An arginine, set beside a patch of leucines and isoleucines, marks this largely helical site on ribonuclease VapC from Actinomycetes. Facing it is a 90-residue minibinder with three helices. All structures and outcomes here are computed: effects on binding are inferred from models of the complex, and none is measured.

Target sequence: MIVLDPSVALAALTGHTRARHAIVDRRLLAPAHIDVELTHALRGLTLGGHIGPTDAHRILDIWRSLAIDRLPLQPLLPRIWELRDNLTGYDAAFVAAAEAHGVPLVTADKKLAAATGPRCAIHLIPS

Starting binder: MSVKEKIEKAVDEFIRKMEEAHKKAEEVKKQGEEAADRLLAEAQDKYSDELHKALGEIIAGLSEEEADEARRLHNEILIDKWEESYNENQ

Computed backbone of the complex, before any changes:
Amino acid sequence: MIVLDPSVALAALTGHTRARHAIVDRRLLAPAHIDVELTHALRGLTLGGHIGPTDAHRILDIWRSLAIDRLPLQPLLPRIWELRDNLTGYDAAFVAAAEAHGVPLVTADKKLAAATGPRCAIHLIPS
Amino acid sequence: MSVKEKIEKAVDEFIRKMEEAHKKAEEVKKQGEEAADRLLAEAQDKYSDELHKALGEIIAGLSEEEADEARRLHNEILIDKWEESYNENQ
Repeated sequence: MIVLDPSVALAALTGHTRARHAIVDRRLLAPAHIDVELTHALRGLTLGGHIGPTDAHRILDIWRSLAIDRLPLQPLLPRIWELRDNLTGYDAAFVAAAEAHGVPLVTADKKLAAATGPRCAIHLIPS
Repeated sequence: MSVKEKIEKAVDEFIRKMEEAHKKAEEVKKQGEEAADRLLAEAQDKYSDELHKALGEIIAGLSEEEADEARRLHNEILIDKWEESYNENQ
């Protein structure tokens, strides 16, 4: 069982083979804000011309249909606040979720993987 | 039917329905992008719900370990078949 973040989720859904294998080999957990984070990242890729609107819709088709357990954010807030000097609140929520469940966080974000403060295992999927 | 075969059948039906929705959206897109977006959103709502319900029915009565395996199989099969569909429509 793992917590995934938007970076590895998007990498898996845009053809990154290692990211895909990392997310299909485990039961998936994520804090509930992942849906907004993923959708915002898709917006950026579309506005930047990196993917077309049809491709963005296809990614959403899959994302909405994946078996992922969403975790409420409110129980995570004390740990998110504790991490405020090291991470954004958005990134800290993924760390707090992984810590609370005693599972690894899987990410494609090098800065998150290198951060100090987390007490969970963080597995970086290289680009 | 095995758990894997039940998942494959449900995912195949989802993929077929979404492919059909994307074809309809491309035809409607000639009339405006907002109409195409609404058509896809409605299809996503309906067919994603149907697929989640199918997985829930497959998992019903399984042990926790078997249910976790079914969830992993669901995601693997879904991504595989979606990538096949995506590559065929490039």

The arginine is the target's Arg20. The binder's third helix runs past it and over the hydrophobic patch, while the first and second helices meet the target mainly between His57 and Ser65. Each mutant is made from the running best, initially the starting binder, and compared with it.

Q: What does Asn75Ser do in the binder's third helix?

A: Predicted binding is much weaker. Asn75 rests against the target's Leu66 and Ala67 and hydrogen-bonds to the Ala67 backbone. The mutant cannot be placed reliably on the target. Serine is also polar, but is probably too short to reach that backbone.

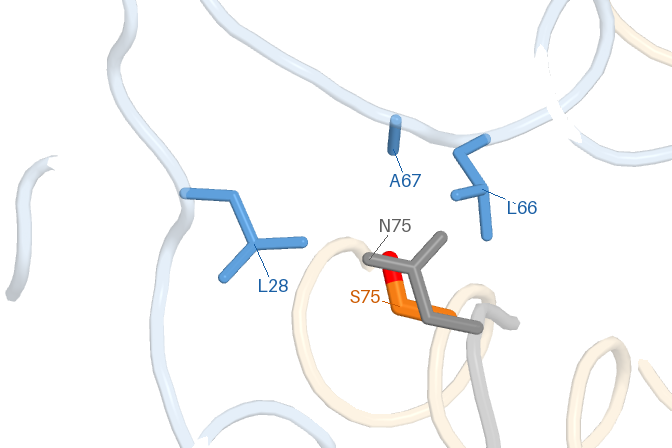
Asn75Ser near the target's Leu28, Leu66 and Ala67, with the old side chain gray, the new one orange and target residues blue. Each close-up shows one of several predicted models, with close polar atoms joined by dashes; only those that persist from model to model count as bonds in the text.

Q: How does Arg72Gln+Glu76Met fare, one turn apart on that helix?

A: It underperforms in silico. Arg72 lies against the target's Asp25 and Arg26, and Glu76 against Val24. The substitutions remove both charges, and no dependable model of the complex emerges. Their separate effects cannot be told apart.

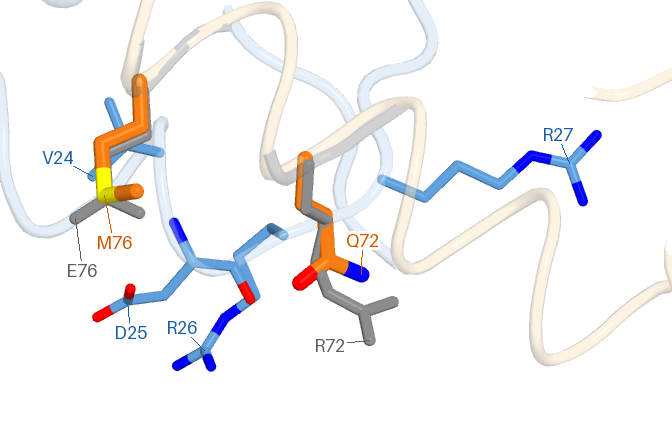
Arg72Gln+Glu76Met beside the target's Val24, Asp25, Arg26 and Arg27.

Q: What about Asp49Thr+Ile79Phe, in the second and third helices?

A: This mutant is predicted to bind far more tightly and becomes the running best. Position 49 has no lasting target contact before or after. Ile79 touches the target's Arg20, Ile23, Ile62 and Leu66; Phe79 keeps these and also reaches Ala12, Leu13 and Val24. Elsewhere, the binder's Gln44 settles against the target's Arg64, and Glu76 leaves Val24. The ring plausibly fills the hydrophobic patch better, though this mutant alone cannot divide the credit.

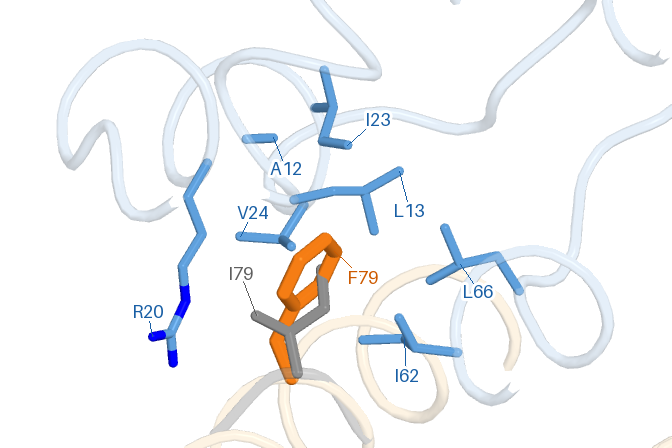
Ile79Phe among the target's Ala12, Leu13, Arg20, Ile23, Val24, Ile62 and Leu66.

Q: With Thr49 and Phe79 in place, what comes of Arg72Lys+Trp82Tyr?

A: Predicted binding is far weaker, and the binder's placement becomes uncertain. Lysine keeps the positive charge beside the target's Asp25. Tyrosine replaces a larger ring system that covers the target's Arg58, Ile59 and Ile62 and hydrogen-bonds to the Arg58 backbone. Either substitution, or their combination, could be responsible.

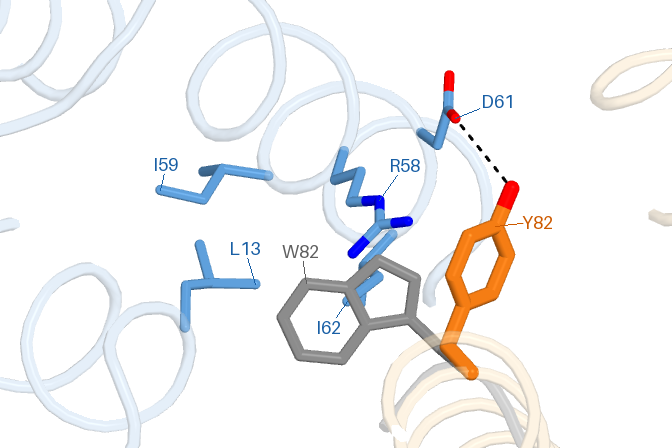
Trp82Tyr near the target's Leu13, Arg58, Ile59, Asp61 and Ile62.

Q: How does Phe79Leu compare?

A: It is predicted to bind more weakly. Leu79 still meets the target's Arg20, Ile23, Ile62 and Leu66, but loses Ala12, Leu13 and Val24, and the binder's Gln44 no longer rests on Arg64. A hydrogen bond from the Leu79 backbone to Arg20 and new packing of the binder's Glu83 on Arg20 do not compensate. Hydrophobicity without the ring's reach seems insufficient.

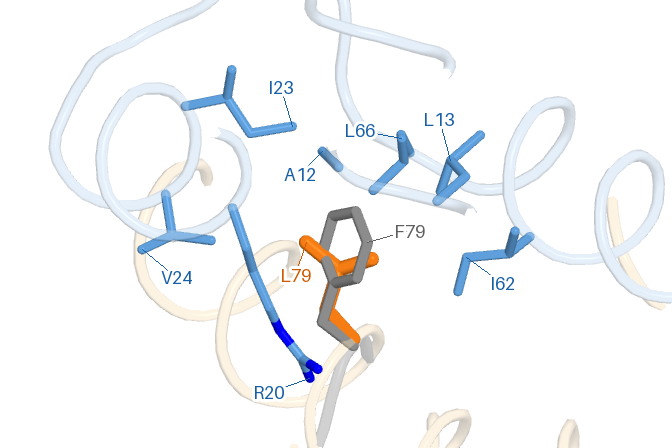
Phe79Leu among the target's Ala12, Leu13, Arg20, Ile23, Val24, Ile62 and Leu66.

Q: What happens next door, with Leu78Asp?

A: The mutant underperforms badly in silico. Leu78 nestles against the target's Ile62, Ser65 and Leu66, while the aspartate version has no trustworthy bound arrangement. Burying a carboxylate against this mostly nonpolar surface would strip it of water without offering a countercharge, a likely reason for the loss.

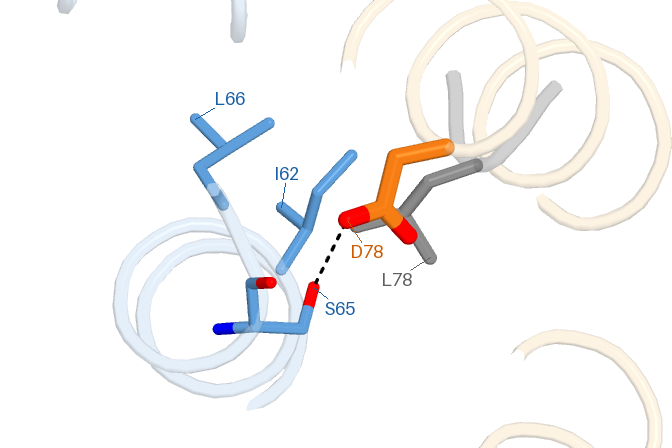
Leu78Asp against the target's Ile62, Ser65 and Leu66.

Q: What is the effect of Glu83Ala, further along the third helix?

A: Predicted binding is much weaker. Glu83 forms a salt bridge with the target's Arg20, which alanine cannot do, and the modelling no longer settles on a complex. The binder's Asp80 also pairs with Arg20, but apparently cannot do the job alone.

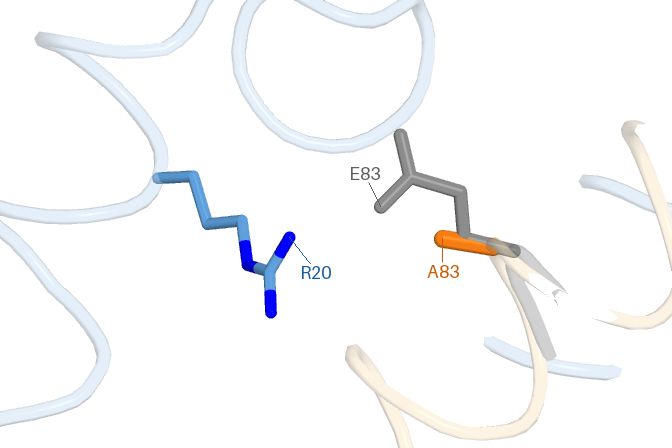
Glu83Ala opposite the target's Arg20.

Q: Where does Phe79Ile, a return to the starting residue, leave the binder?

A: It is predicted to bind more weakly than the running best. Like leucine, isoleucine holds the target's Arg20, Ile23, Ile62 and Leu66 but misses Ala12, Leu13 and Val24. Again the binder's Glu83 gains packing on Arg20 and Gln44 loses it on Arg64. Because Thr49 stays, this comparison isolates a benefit from Phe79, most likely its fuller coverage of the patch.

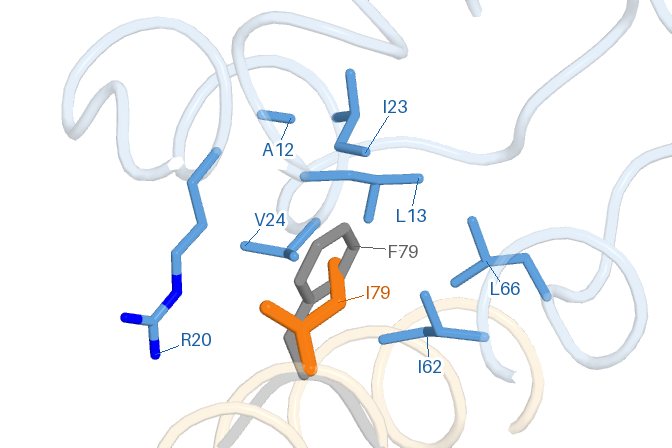
Phe79Ile among the target's Ala12, Leu13, Arg20, Ile23, Val24, Ile62 and Leu66.

Q: What does Trp82Phe, one aromatic for another, do?

A: Predicted binding is far weaker, with no reliable placement on the target. Phenylalanine offers less surface to the target's Arg58, Ile59 and Ile62, and has no side-chain donor for the hydrogen bond to the Arg58 backbone. Both size and hydrogen bonding may matter here.

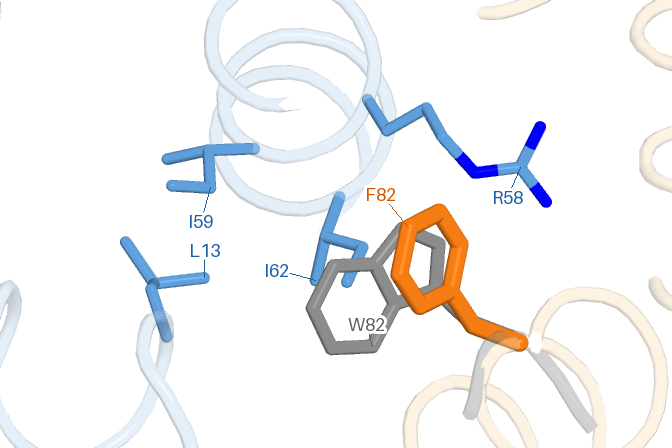
Trp82Phe near the target's Leu13, Arg58, Ile59 and Ile62.

Q: And Arg71Tyr, early in the third helix?

A: It underperforms in silico by a wide margin. Arg71 leans on the target's Ala67 and sits close to the like-charged Arg27. Tyrosine would remove that repulsion, yet the mutant yields no convincing complex. The contacts do not explain why, although a rigid ring may fit poorly where a flexible chain lay.

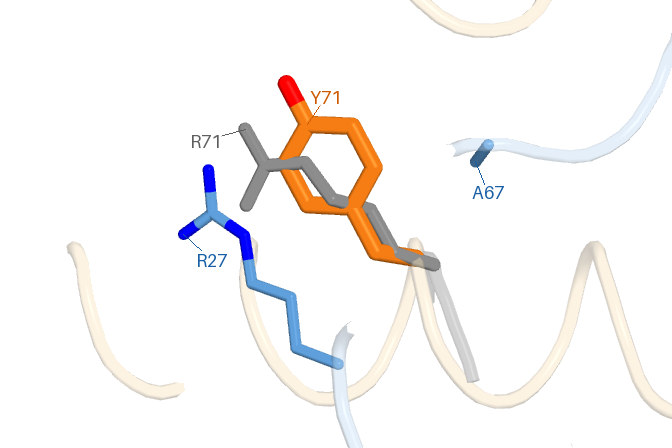
Arg71Tyr beside the target's Arg27 and Ala67.

Q: How does Arg72Lys+Tyr86Val turn out, at opposite ends of that helix?

A: The mutant is predicted to bind much more weakly. Lys72 keeps the contacts with the target's Asp25 and Arg26 and adds Arg27. Val86 still touches the target's Arg58, but loses the tyrosine's packing and hydrogen bond with Asp55. That makes position 86 the likelier cause, though it is not changed alone.

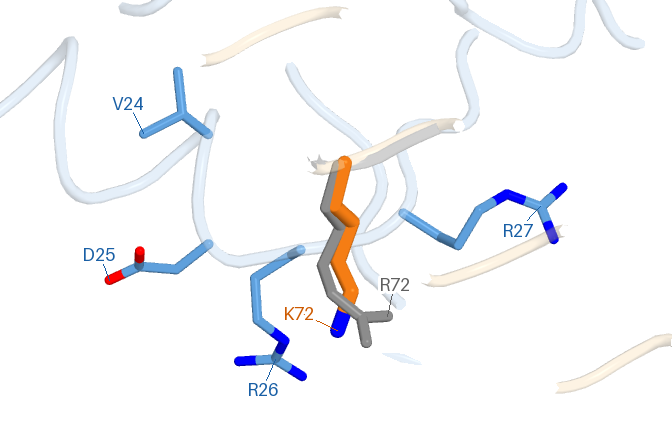
Arg72Lys beside the target's Val24, Asp25, Arg26 and Arg27.

Q: What follows from Leu51Ile in the second helix?

A: Predicted binding is far weaker. Leu51 only grazes the target's Ser65, so direct contact hardly accounts for the mutant's lack of a dependable bound position. Isoleucine branches nearer the backbone and may disturb how the binder's own helices fit together.

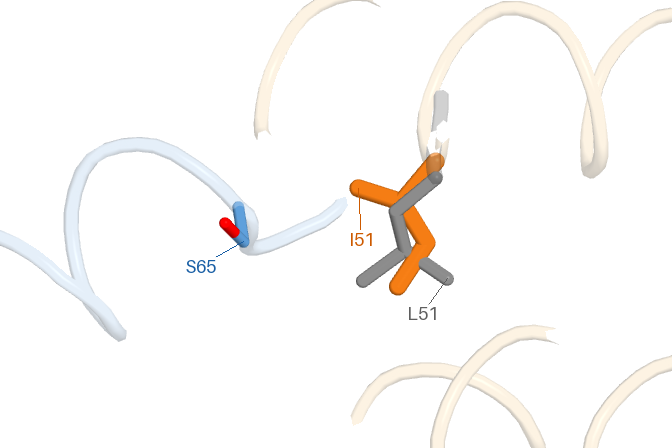
Leu51Ile near the target's Ser65.

Q: What is the result of Arg72Met+Trp82Tyr?

A: It underperforms heavily in silico, and the complex cannot be modelled with confidence. Methionine removes the charge beside the target's Asp25, while tyrosine replaces the tryptophan that bonds to the target's Arg58 backbone. Sharing Trp82Tyr with an earlier large loss casts suspicion on that substitution without isolating it.

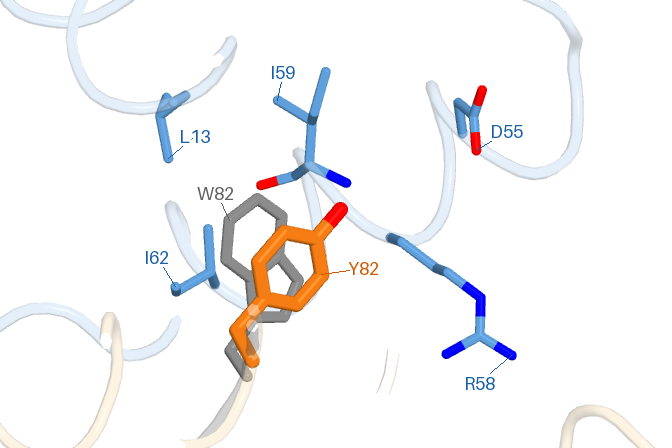
Trp82Tyr near the target's Leu13, Asp55, Arg58, Ile59 and Ile62.

Q: Back in the second helix, what does Leu55Met do?

A: This mutant is predicted to bind much more weakly. Leu55 just brushes the target's Ala67, and Met55 makes no consistent target contact. So small a change at the interface does not explain the result; altered packing within the binder is one possibility.

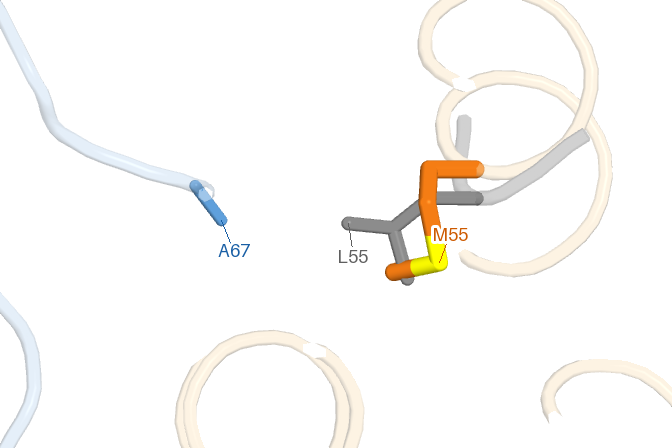
Leu55Met near the target's Ala67.

Q: What about Met1Pro, in the loop at the binder's N-terminus?

A: It outperforms the running best in silico by a wide margin and takes its place. Neither methionine nor proline is in steady contact with the target, so the interface offers no explanation. Proline restricts the backbone and might order the start of the first helix, but that is conjecture.

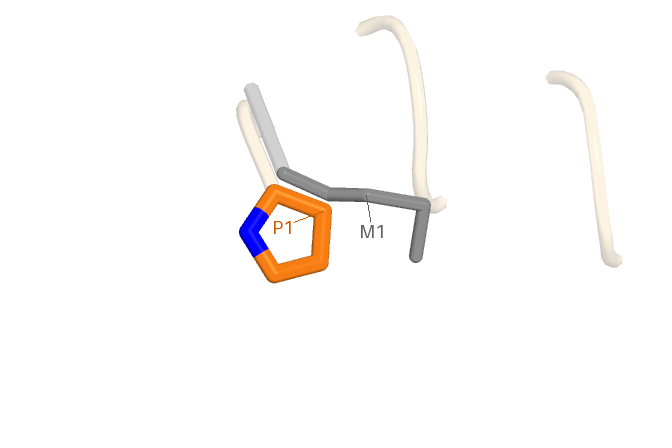
Met1Pro, with no target residue close enough to be drawn.

Q: With Pro1 carried forward, how does Trp82Tyr fare alone?

A: Predicted binding is weaker. In this running best, Trp82 touches the target's Leu13 as well as Arg58, Ile59 and Ile62. Tyr82 keeps Arg58 and Ile62, loses Leu13 and Ile59, and trades the hydrogen bond to the Arg58 backbone for packing and a hydrogen bond with Asp61. The binder's Glu19 gains a salt bridge to Arg58, while Gln44 loses packing on Asp61 and Tyr86 on Asp55. As with phenylalanine, a smaller ring seems unable to supply tryptophan's combination of coverage and backbone bonding.

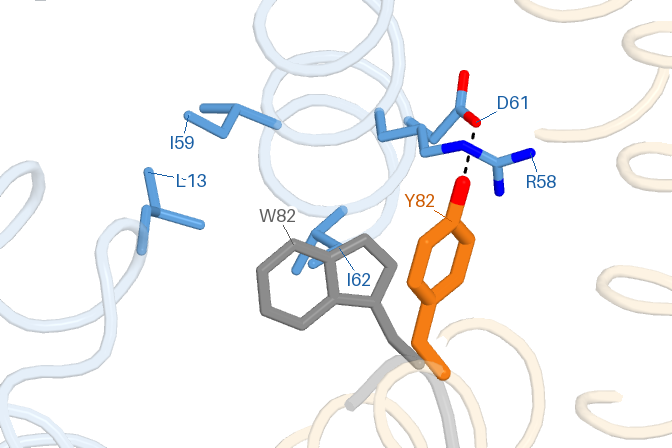
Trp82Tyr near the target's Leu13, Arg58, Ile59, Asp61 and Ile62.

Q: And Arg72Lys alone?

A: Predicted binding is about the same, and the running best keeps Arg72. Lys72 stays on the target's Arg26 but leaves Asp25. The binder's Arg71 gains packing on Arg27, and Gln44 loses it on Asp61. This tolerance suggests that the earlier losses involving Lys72 owe more to the accompanying substitutions at 82 and 86, although those mutants lack Pro1.

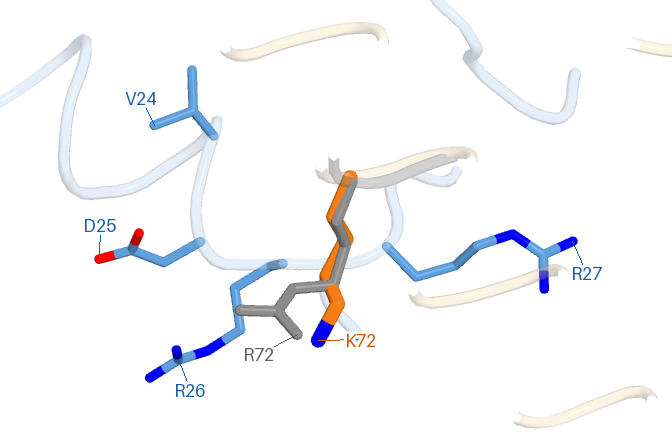
Arg72Lys beside the target's Val24, Asp25, Arg26 and Arg27.

Q: What comes of His74Asn+Trp82Ser, both in the third helix?

A: The mutant is predicted to bind far more weakly, and where it would sit is unclear. His74 hydrogen-bonds to the target's Ser65 backbone, which the shorter asparagine may not reach. Serine gives up nearly all of Trp82's bulk against the target's Leu13, Arg58, Ile59 and Ile62. That fits the other losses at 82, but the share due to His74Asn is unknown.

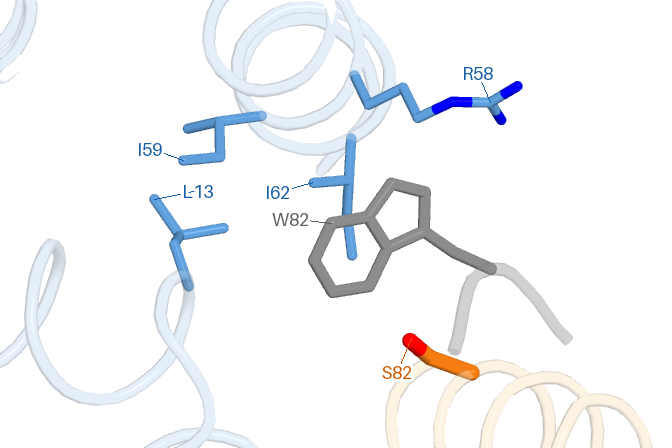
Trp82Ser near the target's Leu13, Arg58, Ile59 and Ile62, with the mutant laid onto the earlier design's pose.

The best design overall is Met1Pro+Asp49Thr+Ile79Phe. It is predicted to bind far more tightly than the starting binder, and its interface is modelled with confidence.

Final binder: PSVKEKIEKAVDEFIRKMEEAHKKAEEVKKQGEEAADRLLAEAQDKYSTELHKALGEIIAGLSEEEADEARRLHNEILFDKWEESYNENQ

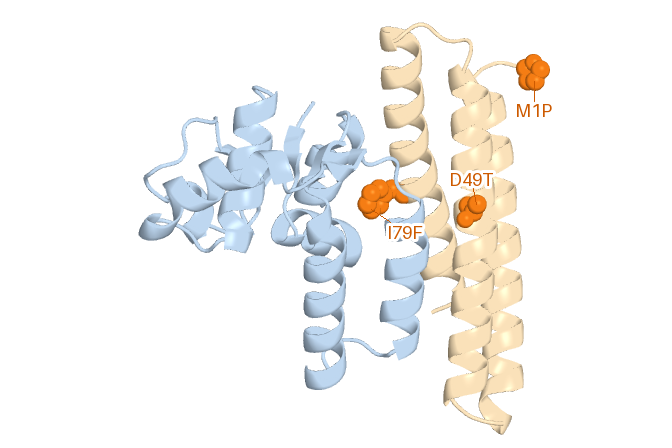
The whole final complex, with the target pale blue, the binder pale orange and side chains that differ from the start as orange spheres.

For this target, the predictions favor a helix that lays large nonpolar side chains across the patch around Leu13, Ile23, Ile62 and Leu66. On the binder, that means phenylalanine at 79 rather than leucine or isoleucine, leucine at 78, and tryptophan at 82, which also bonds to the target's Arg58 backbone.

Around this core they favor polar groups with enough reach: the binder's Glu83 for the target's Arg20, Asn75 for the Ala67 backbone, and probably Tyr86 for Asp55. The binder's His22, Gln44, Asp45, Ser48 and His52 add polar contacts along the target's Asp61, Arg64 and Ser65, though none is varied here. Position 72 accepts arginine or lysine, and proline is preferred at 1 for reasons the contacts do not reveal.

The predictions argue against an acid at 78, smaller side chains at 75, 79, 82 or 83, and tyrosine at 71. They also favor leaving Leu51 and Leu55 alone, since even conservative substitutions at these fringe positions make predicted binding much weaker.